# Mutating a nanobody against an NTF2 domain-containing protein

The target is an NTF2 domain-containing protein from Physalacriaceae, possibly one domain of it: MSAPSPVSESQYKDAEKWIEDFYHLMGTLDLPKFTSTYLKEDVLFHFTNLPPMKGRESLFSVFGLLGGVCTSITHKVTDLKVLSDRIMAASTVDYIFINGEQCSMNAFAILHKTPEEEQASQYFIYGDFTPCYQILGNLKAAAEAEESEART

The starting nanobody, numbered sequentially along the chain, is: DVQLVESGGGLVQAGGSLRLSCAASGFTFRLNPMYWGRQAPGKGREWVSFIDAIRGRAAYASSVKGRFTISRDNAKNTLYLQMNNLKPEDTALYYCAKDTFSGGIIHVDSWGQGTQVTVSS

Co-folded model of the target and the binder:
């Protein structure tokens, strides 16, 4: 078997724009639009240690919970490697929640696509979501307490 | 504590319409994305539609796009599925579902009992 080869300078620039546009659309928090724009319908989604999941809808669980309680999610790419069959991006991700709380994390992504493809066939996400999930949990607990008081 | 109760199913002729409802309680409905799924006889569970919590953005399985519309009423803790131009292949038990987050893991494992939709030709 052969290893993936490097890409041309123009292909690297195209990939750089692609990943920037990908994260920009993701940051609008329009899950249906970003998944249909940049991911194949049968995409294989790999989220941390979870078993791989098939289909664009598999991202709705992961992204829907956090995205539904954030006013802003912003990626800044800090390192990028481009091969003939994949894009690999390190980023920092800043979250602003609806209650004004914020967190930041480091993330790493692998998108399986050739330079000529517009949509990725596989999407890997690595990162420690613990701080964001703690804020999410606190938000839900506070909302539950508020609703319980309203019923009394 | 979590309860999801579907209603609105029934027998309808092909080309007809039905509106499903899902009454939710025991969790903060307005902060949760919501889902419709279905299970036809002898088949596995199939995703049908998704709606996010705050922005009302929706997605649909290709088999129902353009015919089904998901909506939600956060004030009534109710999820809806408007089903138009129904086909016999839409015959299934329809479930609403929510995400569950526990122990750092996201699960879609809270489903209602379902409401039966039967489409005759």
């Amino acid at each position: 078997m052969s290893a993936p080869s490097p890409v041309s300078e123009s292909q690297y620039k195209d990939a750089e724009k692609w990943i920037e546009d990908f994260y920009h659309l993701m940051g609008t928090l329009d899950l249906p639009k970003f998944t249909s724009t940049y991911l194949k319908e049968d995409v294989l989604f790999h989220f941390t240690n979870l078993p791989p999941m098939k289909g664009r809808e598999s991202l709705f669980s992961v992204f829907g919970l956090l995205g539904g309680v954030c006013t802003s999610i912003t990626h800044k790419v800090t390192d990028l490697k481009v091969l003939s069959d994949r894009i690999m991006a390190a980023s920092t991700v800043d979250y602003i929640f609806i209650n004004g709380e914020q967190c930041s994390m480091n993330a790493f992504a692998i998108l399986h696509k050739t330079p000529e493809e517009e949509q990725a066939s596989q999407y890997f996400i690595y990162g420690d979501f613990t701080p964001c999930y703690q804020i999410l949990g606190n938000l839900k607990a506070a909302a539950e307490a508020e609703e319980s008081e309203a019923r009394t | 504590d979590v309860q999801l109760v579907e209603s609105g199913g029934g027998l309808v002729q092909a080309g007809g319409s039905l509106r499903l409802s899902c009454a939710a309680s025991g969790f903060t409905f307005r902060l949760n994305p919501m889902y419709w799924g279905r299970q036809a006889p002898g088949k596995g569970r199939e995703w049908v539609s998704f709606i996010d919590a705050i922005r009302g953005r929706a997605a649909y399985a290709s088999s129902v796009k353009g015919r089904f519309t998901i909506s939600r009423d956060n004030a009534k803790n109710t999820l809806y599925l408007q089903m138009n131009n129904l086909k016999p292949e839409d015959t299934a038990l329809y479930y609403c579902a929510k995400d569950t987050f526990s122990g750092g893991i996201i699960h879609v494992d809270s489903w209602g009992q379902g409401t039966q939709v039967t489409v005759s030709s």

Nothing here has been measured: all structures and effects on binding are computed predictions.

1. The nanobody receives R to Q at position 55 in CDR2 and V to L at position 108 in CDR3. R55 lies against target L29 and hydrogen-bonds to the backbone of G67 and C70; V108 grazes target S61. The mutant is predicted to bind more weakly. L108 meets target M53 and S61, but Q55 only brushes target T28, so the added packing probably cannot replace the lost bonds.

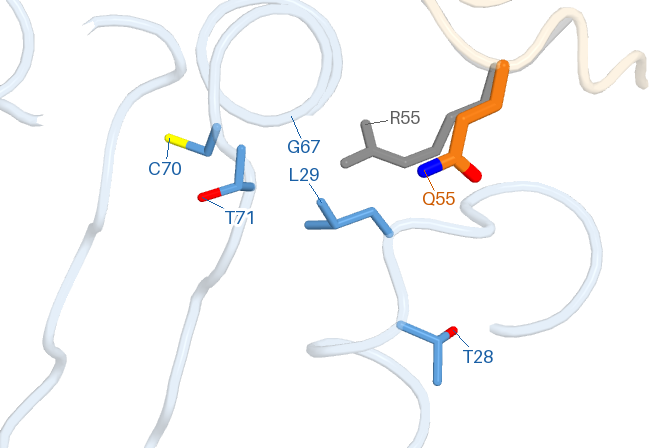
R to Q at position 55, with the old side chain gray, the new one orange, and target residues including L29, G67 and C70 blue. Here and below, any dashes link polar atoms that lie close in one sampled model; the text counts only contacts that most of the models share.

2. T to R at position 28 in CDR1 accompanies F to E at position 50 in CDR2. T28 touches target A143, and F50 rests on target F60. The pair is predicted to destabilize the complex greatly. No reliable binding arrangement emerges. Burying a carboxylate against F60 may be costly, although either mutation could be responsible.

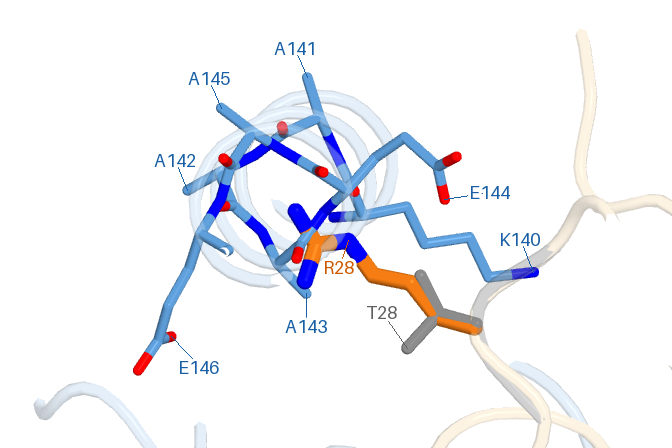
T to R at position 28, overlaid on the parent's pose near target K140 through E146.

3. This mutant carries Y to T at position 35 in CDR1 and I to Y at position 54 in CDR2. Y35 hydrogen-bonds to the target backbone at F60 and S61; I54 contacts target G68 and I98. It comes out behind in the prediction. Y54 gains a main-chain bond to target G68 and contact with T71, but T35, apparently too short, makes no lasting contact.

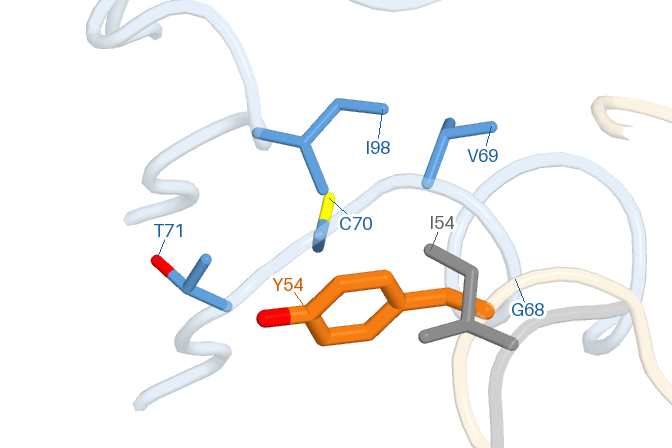
I to Y at position 54, with target G68, T71 and I98.

4. R to N at position 57 replaces a CDR2 residue that touches target P32 and forms a salt bridge with D30. The change is predicted to improve binding, and the mutant becomes the parent. N57 still touches both residues, without the salt bridge, and binder F50 now reaches target P32. An exposed ion pair is often worth little, and the smaller amide may permit closer packing.

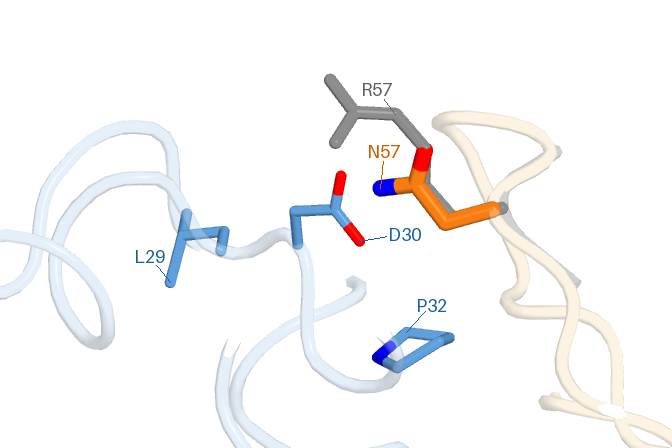
R to N at position 57, with target L29, D30 and P32.

5. L to F at position 31 enlarges a CDR1 residue that lightly touches target L65, V69, I98, L139, K140 and A143. Predicted binding is essentially unchanged, and the parent stays. The ring settles against all of these except L65, yet the fuller contact brings no evident benefit.

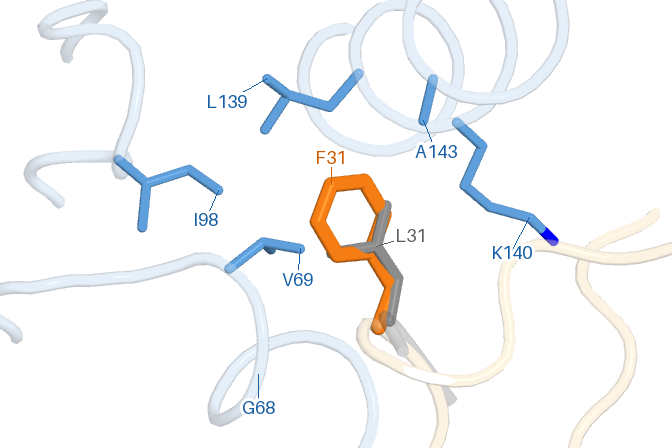
L to F at position 31, among target V69, I98, L139, K140 and A143.

6. P to T at position 33 alters a CDR1 residue nestled against target G64 and L65. The mutation is predicted to impair binding severely. T33 hydrogen-bonds to the G64 backbone, but the proline's packing disappears, and binder F50 and N57 lose target P32. A polar, branched side chain may shift how the nanobody sits.

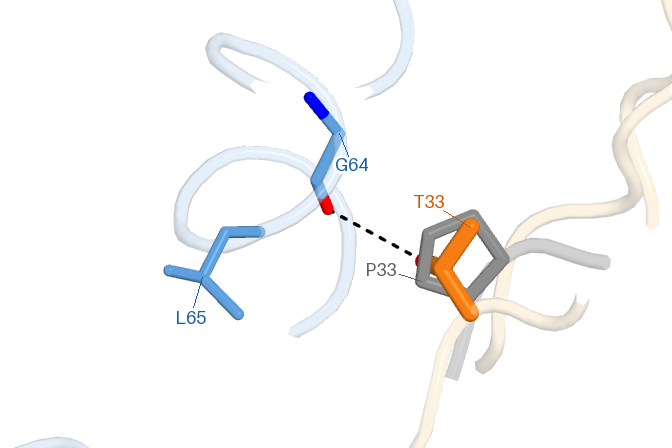
P to T at position 33, beside target G64 and L65.

7. F to I at position 50 is paired with I to Y at position 54. F50 contacts target P32 and F60, while I54 skims target G68 and I98. The prediction puts this mutant far behind. Y54 bonds to the G68 backbone, but I50 loses P32, and binder R55 loses its backbone bonds. Either mutation might unsettle CDR2.

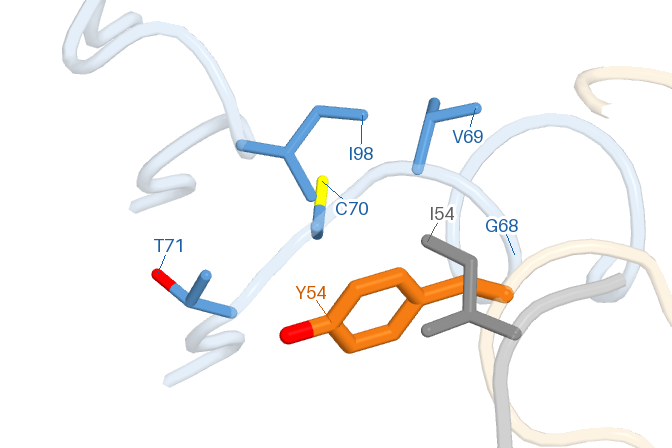
I to Y at position 54, near target G68, C70 and I98.

8. The mutations are T to A at position 28 and I to R at position 54. T28 rests against target A143 and E147; I54 has only glancing contact with target G68 and I98. Together they are predicted to stabilize the complex, and both are carried forward. A28 keeps A143, while R54 hydrogen-bonds to the target backbone at G68 and C70. Arginine plausibly suits the free carbonyls where this helix ends, though its contribution is not isolated.

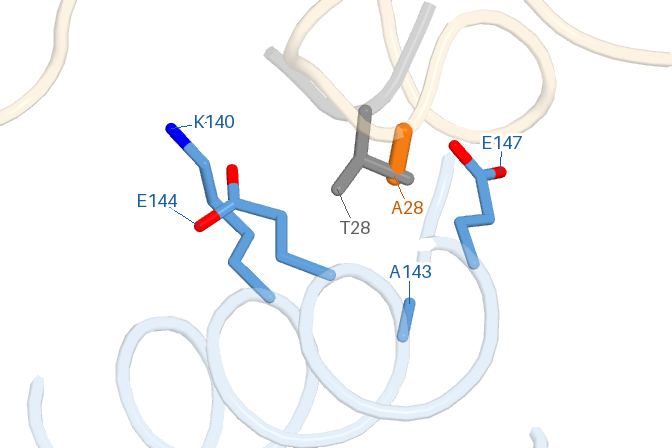
T to A at position 28, with target A143 and E147.

9. CDR1 takes F to Y at position 29 and P to A at position 33. F29 has no persistent target contact, whereas P33 sits against target G64 and L65. The mutant draws level in the prediction and is not retained. Y29 stays unengaged and A33 keeps only G64. New contacts from binder D99 and I106 may compensate.

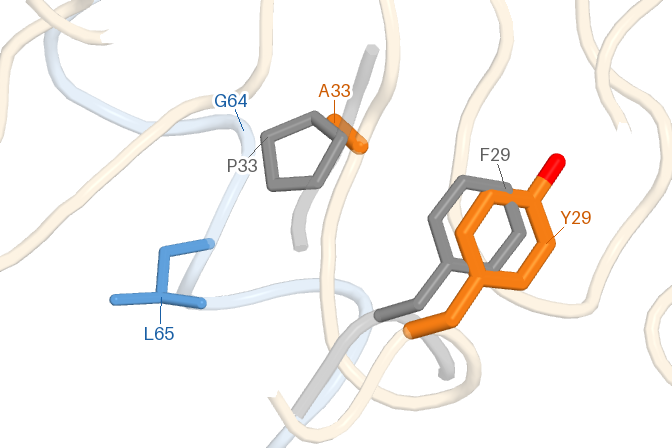
P to A at position 33 and F to Y at position 29, with target G64 and L65.

10. A to Y at position 59 in CDR2 joins I to Q at position 106 in CDR3. A59 touches target P32 and F60; I106 touches target S61, V62 and L65. The mutant is predicted to bind much more weakly. Y59 adds target L31, but Q106 disengages. Crowding at 59, lost hydrophobic packing at 106, or both could account for this.

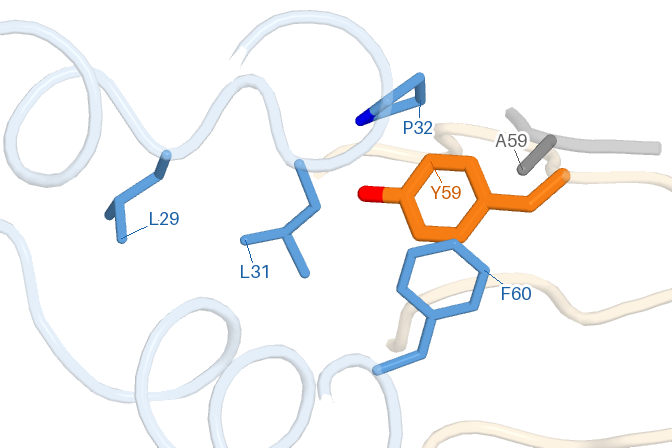
A to Y at position 59, with target L31, P32 and F60.

11. S to E at position 102 changes a CDR3 residue that makes no consistent target contact. The predicted effect is neutral, so the parent stands. E102 also finds no partner, its charge presumably remaining in solvent.

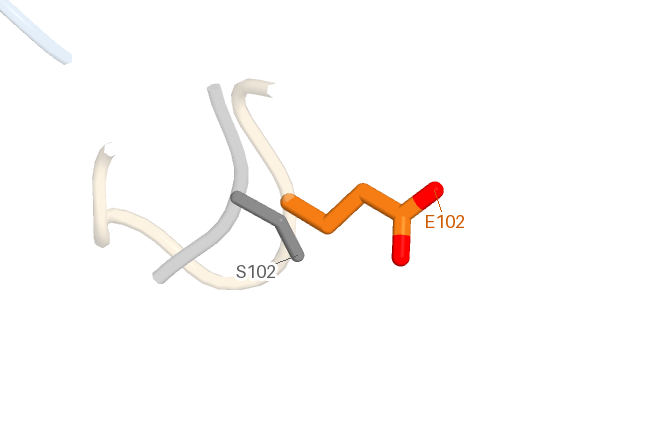
S to E at position 102, with no target residue close enough to draw.

12. P to A at position 33 is combined with R to I at position 54. P33 contacts target G64 and L65, and R54 bonds to the target backbone at G68 and C70. The combination is predicted to destabilize the complex markedly. A33 loses contact, and I54 merely leans on G68. Since mutant 9 tolerates A33, the lost arginine bonds are a likely cause, although the mutations may compound each other.

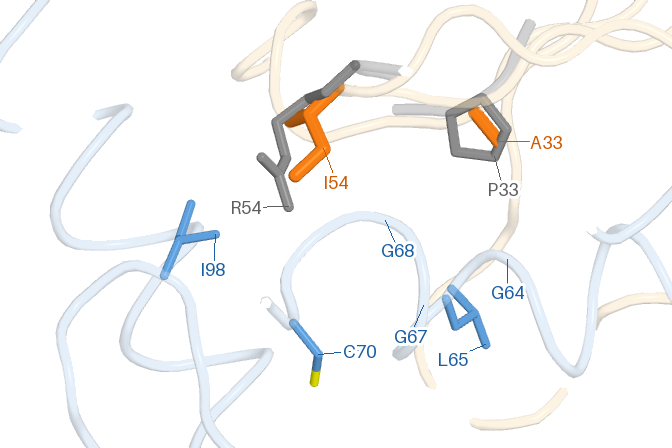
R to I at position 54 and P to A at position 33, with target G64, L65, G68 and C70.

13. This mutant has P to R at position 33 and A to L at position 59. The proline lies on target G64 and L65, the alanine on target P32 and F60. It comes out far behind in the prediction. The nanobody cannot be placed with confidence, so no contacts explain the result; both sites may lack room for larger residues.

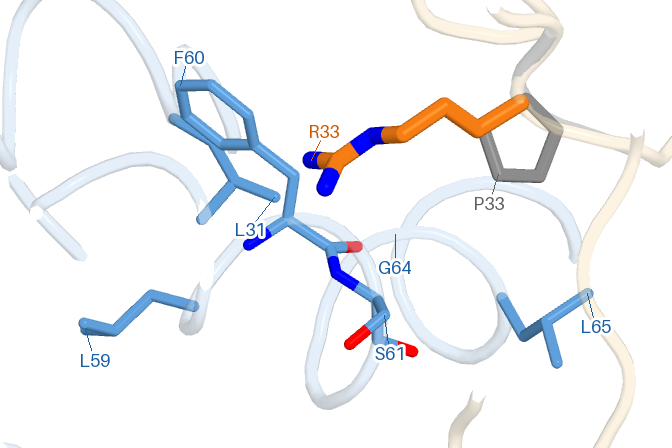
P to R at position 33, overlaid on the parent's pose near target F60, S61, G64 and L65.

14. Y to W at position 35 comes with D to N at position 99 in CDR3. Y35 bonds to the backbone of target S61, and D99 touches target S61 and L65. The mutant is predicted to bind more tightly and becomes the parent. W35 covers target E57, F60 and S61, N99 bonds to the target backbone at F60 and S61, and binder framework residue W47 gains a hydrogen bond to E57. The mutations may cooperate: the indole supplies surface, while the amide, unlike a carboxylate, can donate bonds to carbonyls.

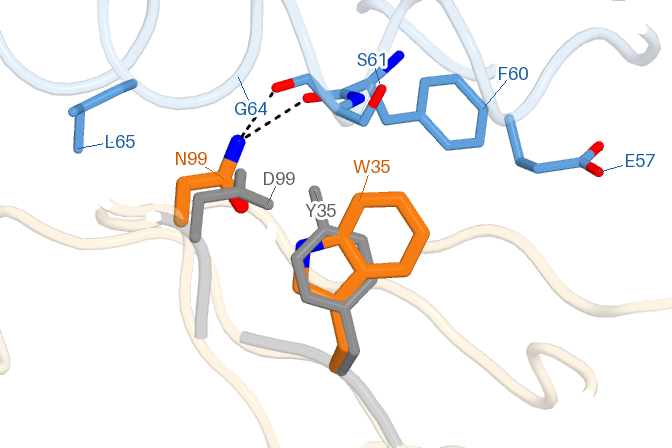
D to N at position 99 and Y to W at position 35, with target E57, F60, S61 and L65.

15. A to I at position 59 replaces the methyl group facing target P32 and F60. This alone is predicted to impair binding greatly. I59 adds target E57, but binder W47 loses F60, F50 loses P32, and N99 loses its bond to F60. The branched side chain seems to wedge its neighbors off the target.

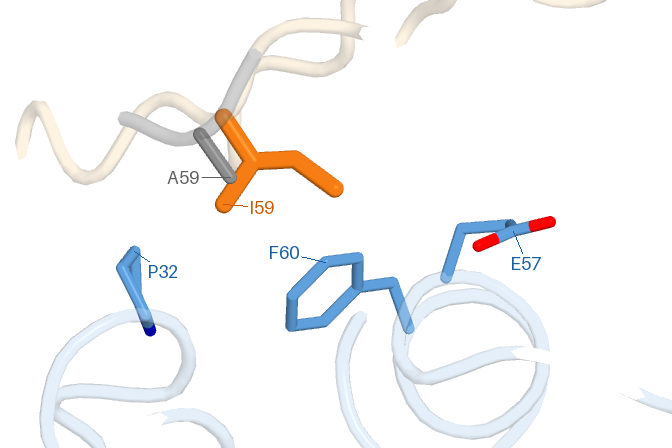
A to I at position 59, with target P32, E57 and F60.

16. A to M at position 58 in CDR2 accompanies V to Q at position 108. A58 brushes target P32, and V108 rests on target S61. Weaker binding is predicted. M58 remains peripheral, while Q108 loses contact, suggesting that a compact nonpolar residue suits 108, though neither mutation is tested alone.

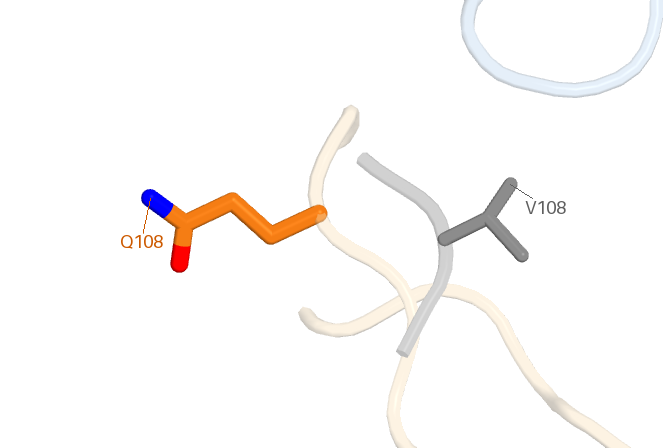
V to Q at position 108, with the parent overlaid on the new pose and no target residue close enough to draw.

17. W to Y at position 35 is paired with F to L at position 50. W35 spans target E57, F60 and S61; F50 spans target P32 and F60. These mutations are predicted to destabilize the complex substantially. Y35 bonds to the target backbone, but L50 trades P32 for E57, and binder W47 and A59 both lose F60. The smaller residues probably loosen the aromatic cluster around it.

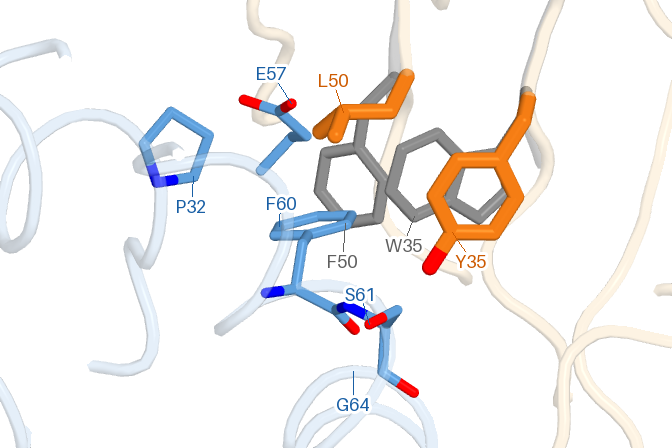
W to Y at position 35 and F to L at position 50, with target P32, E57, F60 and S61.

18. F to Y at position 27 adds a hydroxyl to a CDR1 ring that scarcely reaches target E147. The prediction shows no appreciable change, and the parent is kept. Y27 is equally marginal, so the hydroxyl apparently contributes little.

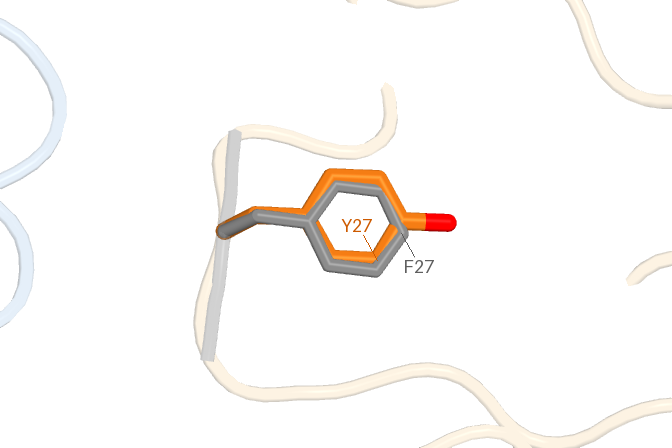
F to Y at position 27, with no target residue close enough to draw.

The best design is mutant 14, which comes out far ahead of the start in the prediction and has a confidently modelled interface. Its new residues are A28, W35, R54, N57 and N99: DVQLVESGGGLVQAGGSLRLSCAASGFAFRLNPMWWGRQAPGKGREWVSFIDARRGNAAYASSVKGRFTISRDNAKNTLYLQMNNLKPEDTALYYCAKNTFSGGIIHVDSWGQGTQVTVSS

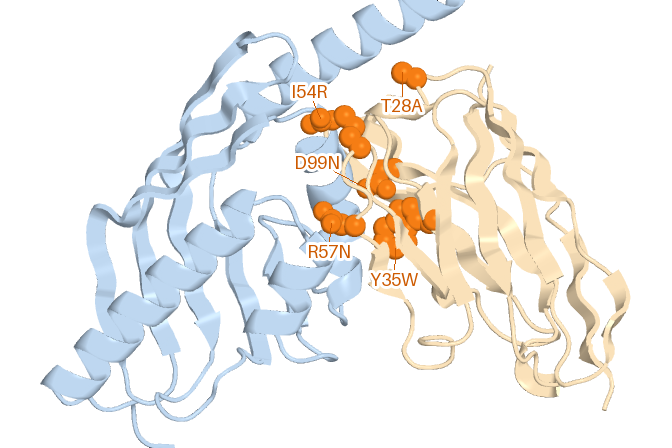
The final complex, with the target pale blue, the nanobody pale orange, and side chains that differ from the start as orange spheres.

The predictions favor a binder that surrounds target F60 with aromatic residues, here W35, W47 and F50, and leaves room beside target P32 with a small A59 and a compact N57. They also favor hydrogen-bond donors facing the target backbone: binder N99 at F60 and S61, and binder R54 and R55 at the helix end around G67, G68 and C70. Nonpolar residues complete the interface, with binder P33 on target G64 and L65, binder F101 and I106 on target Y133 and L136, and binder V108 on target S61.

On the binder, the clearest choices to avoid are isoleucine at 59 and threonine at 33. Paired mutations also argue, less directly, against other bulky residues at 59, nonaromatic residues at 50, removal of either arginine at 54 and 55, and glutamine at 106 or 108. Extra contact at one position offers little predicted benefit when it costs the neighboring residues theirs.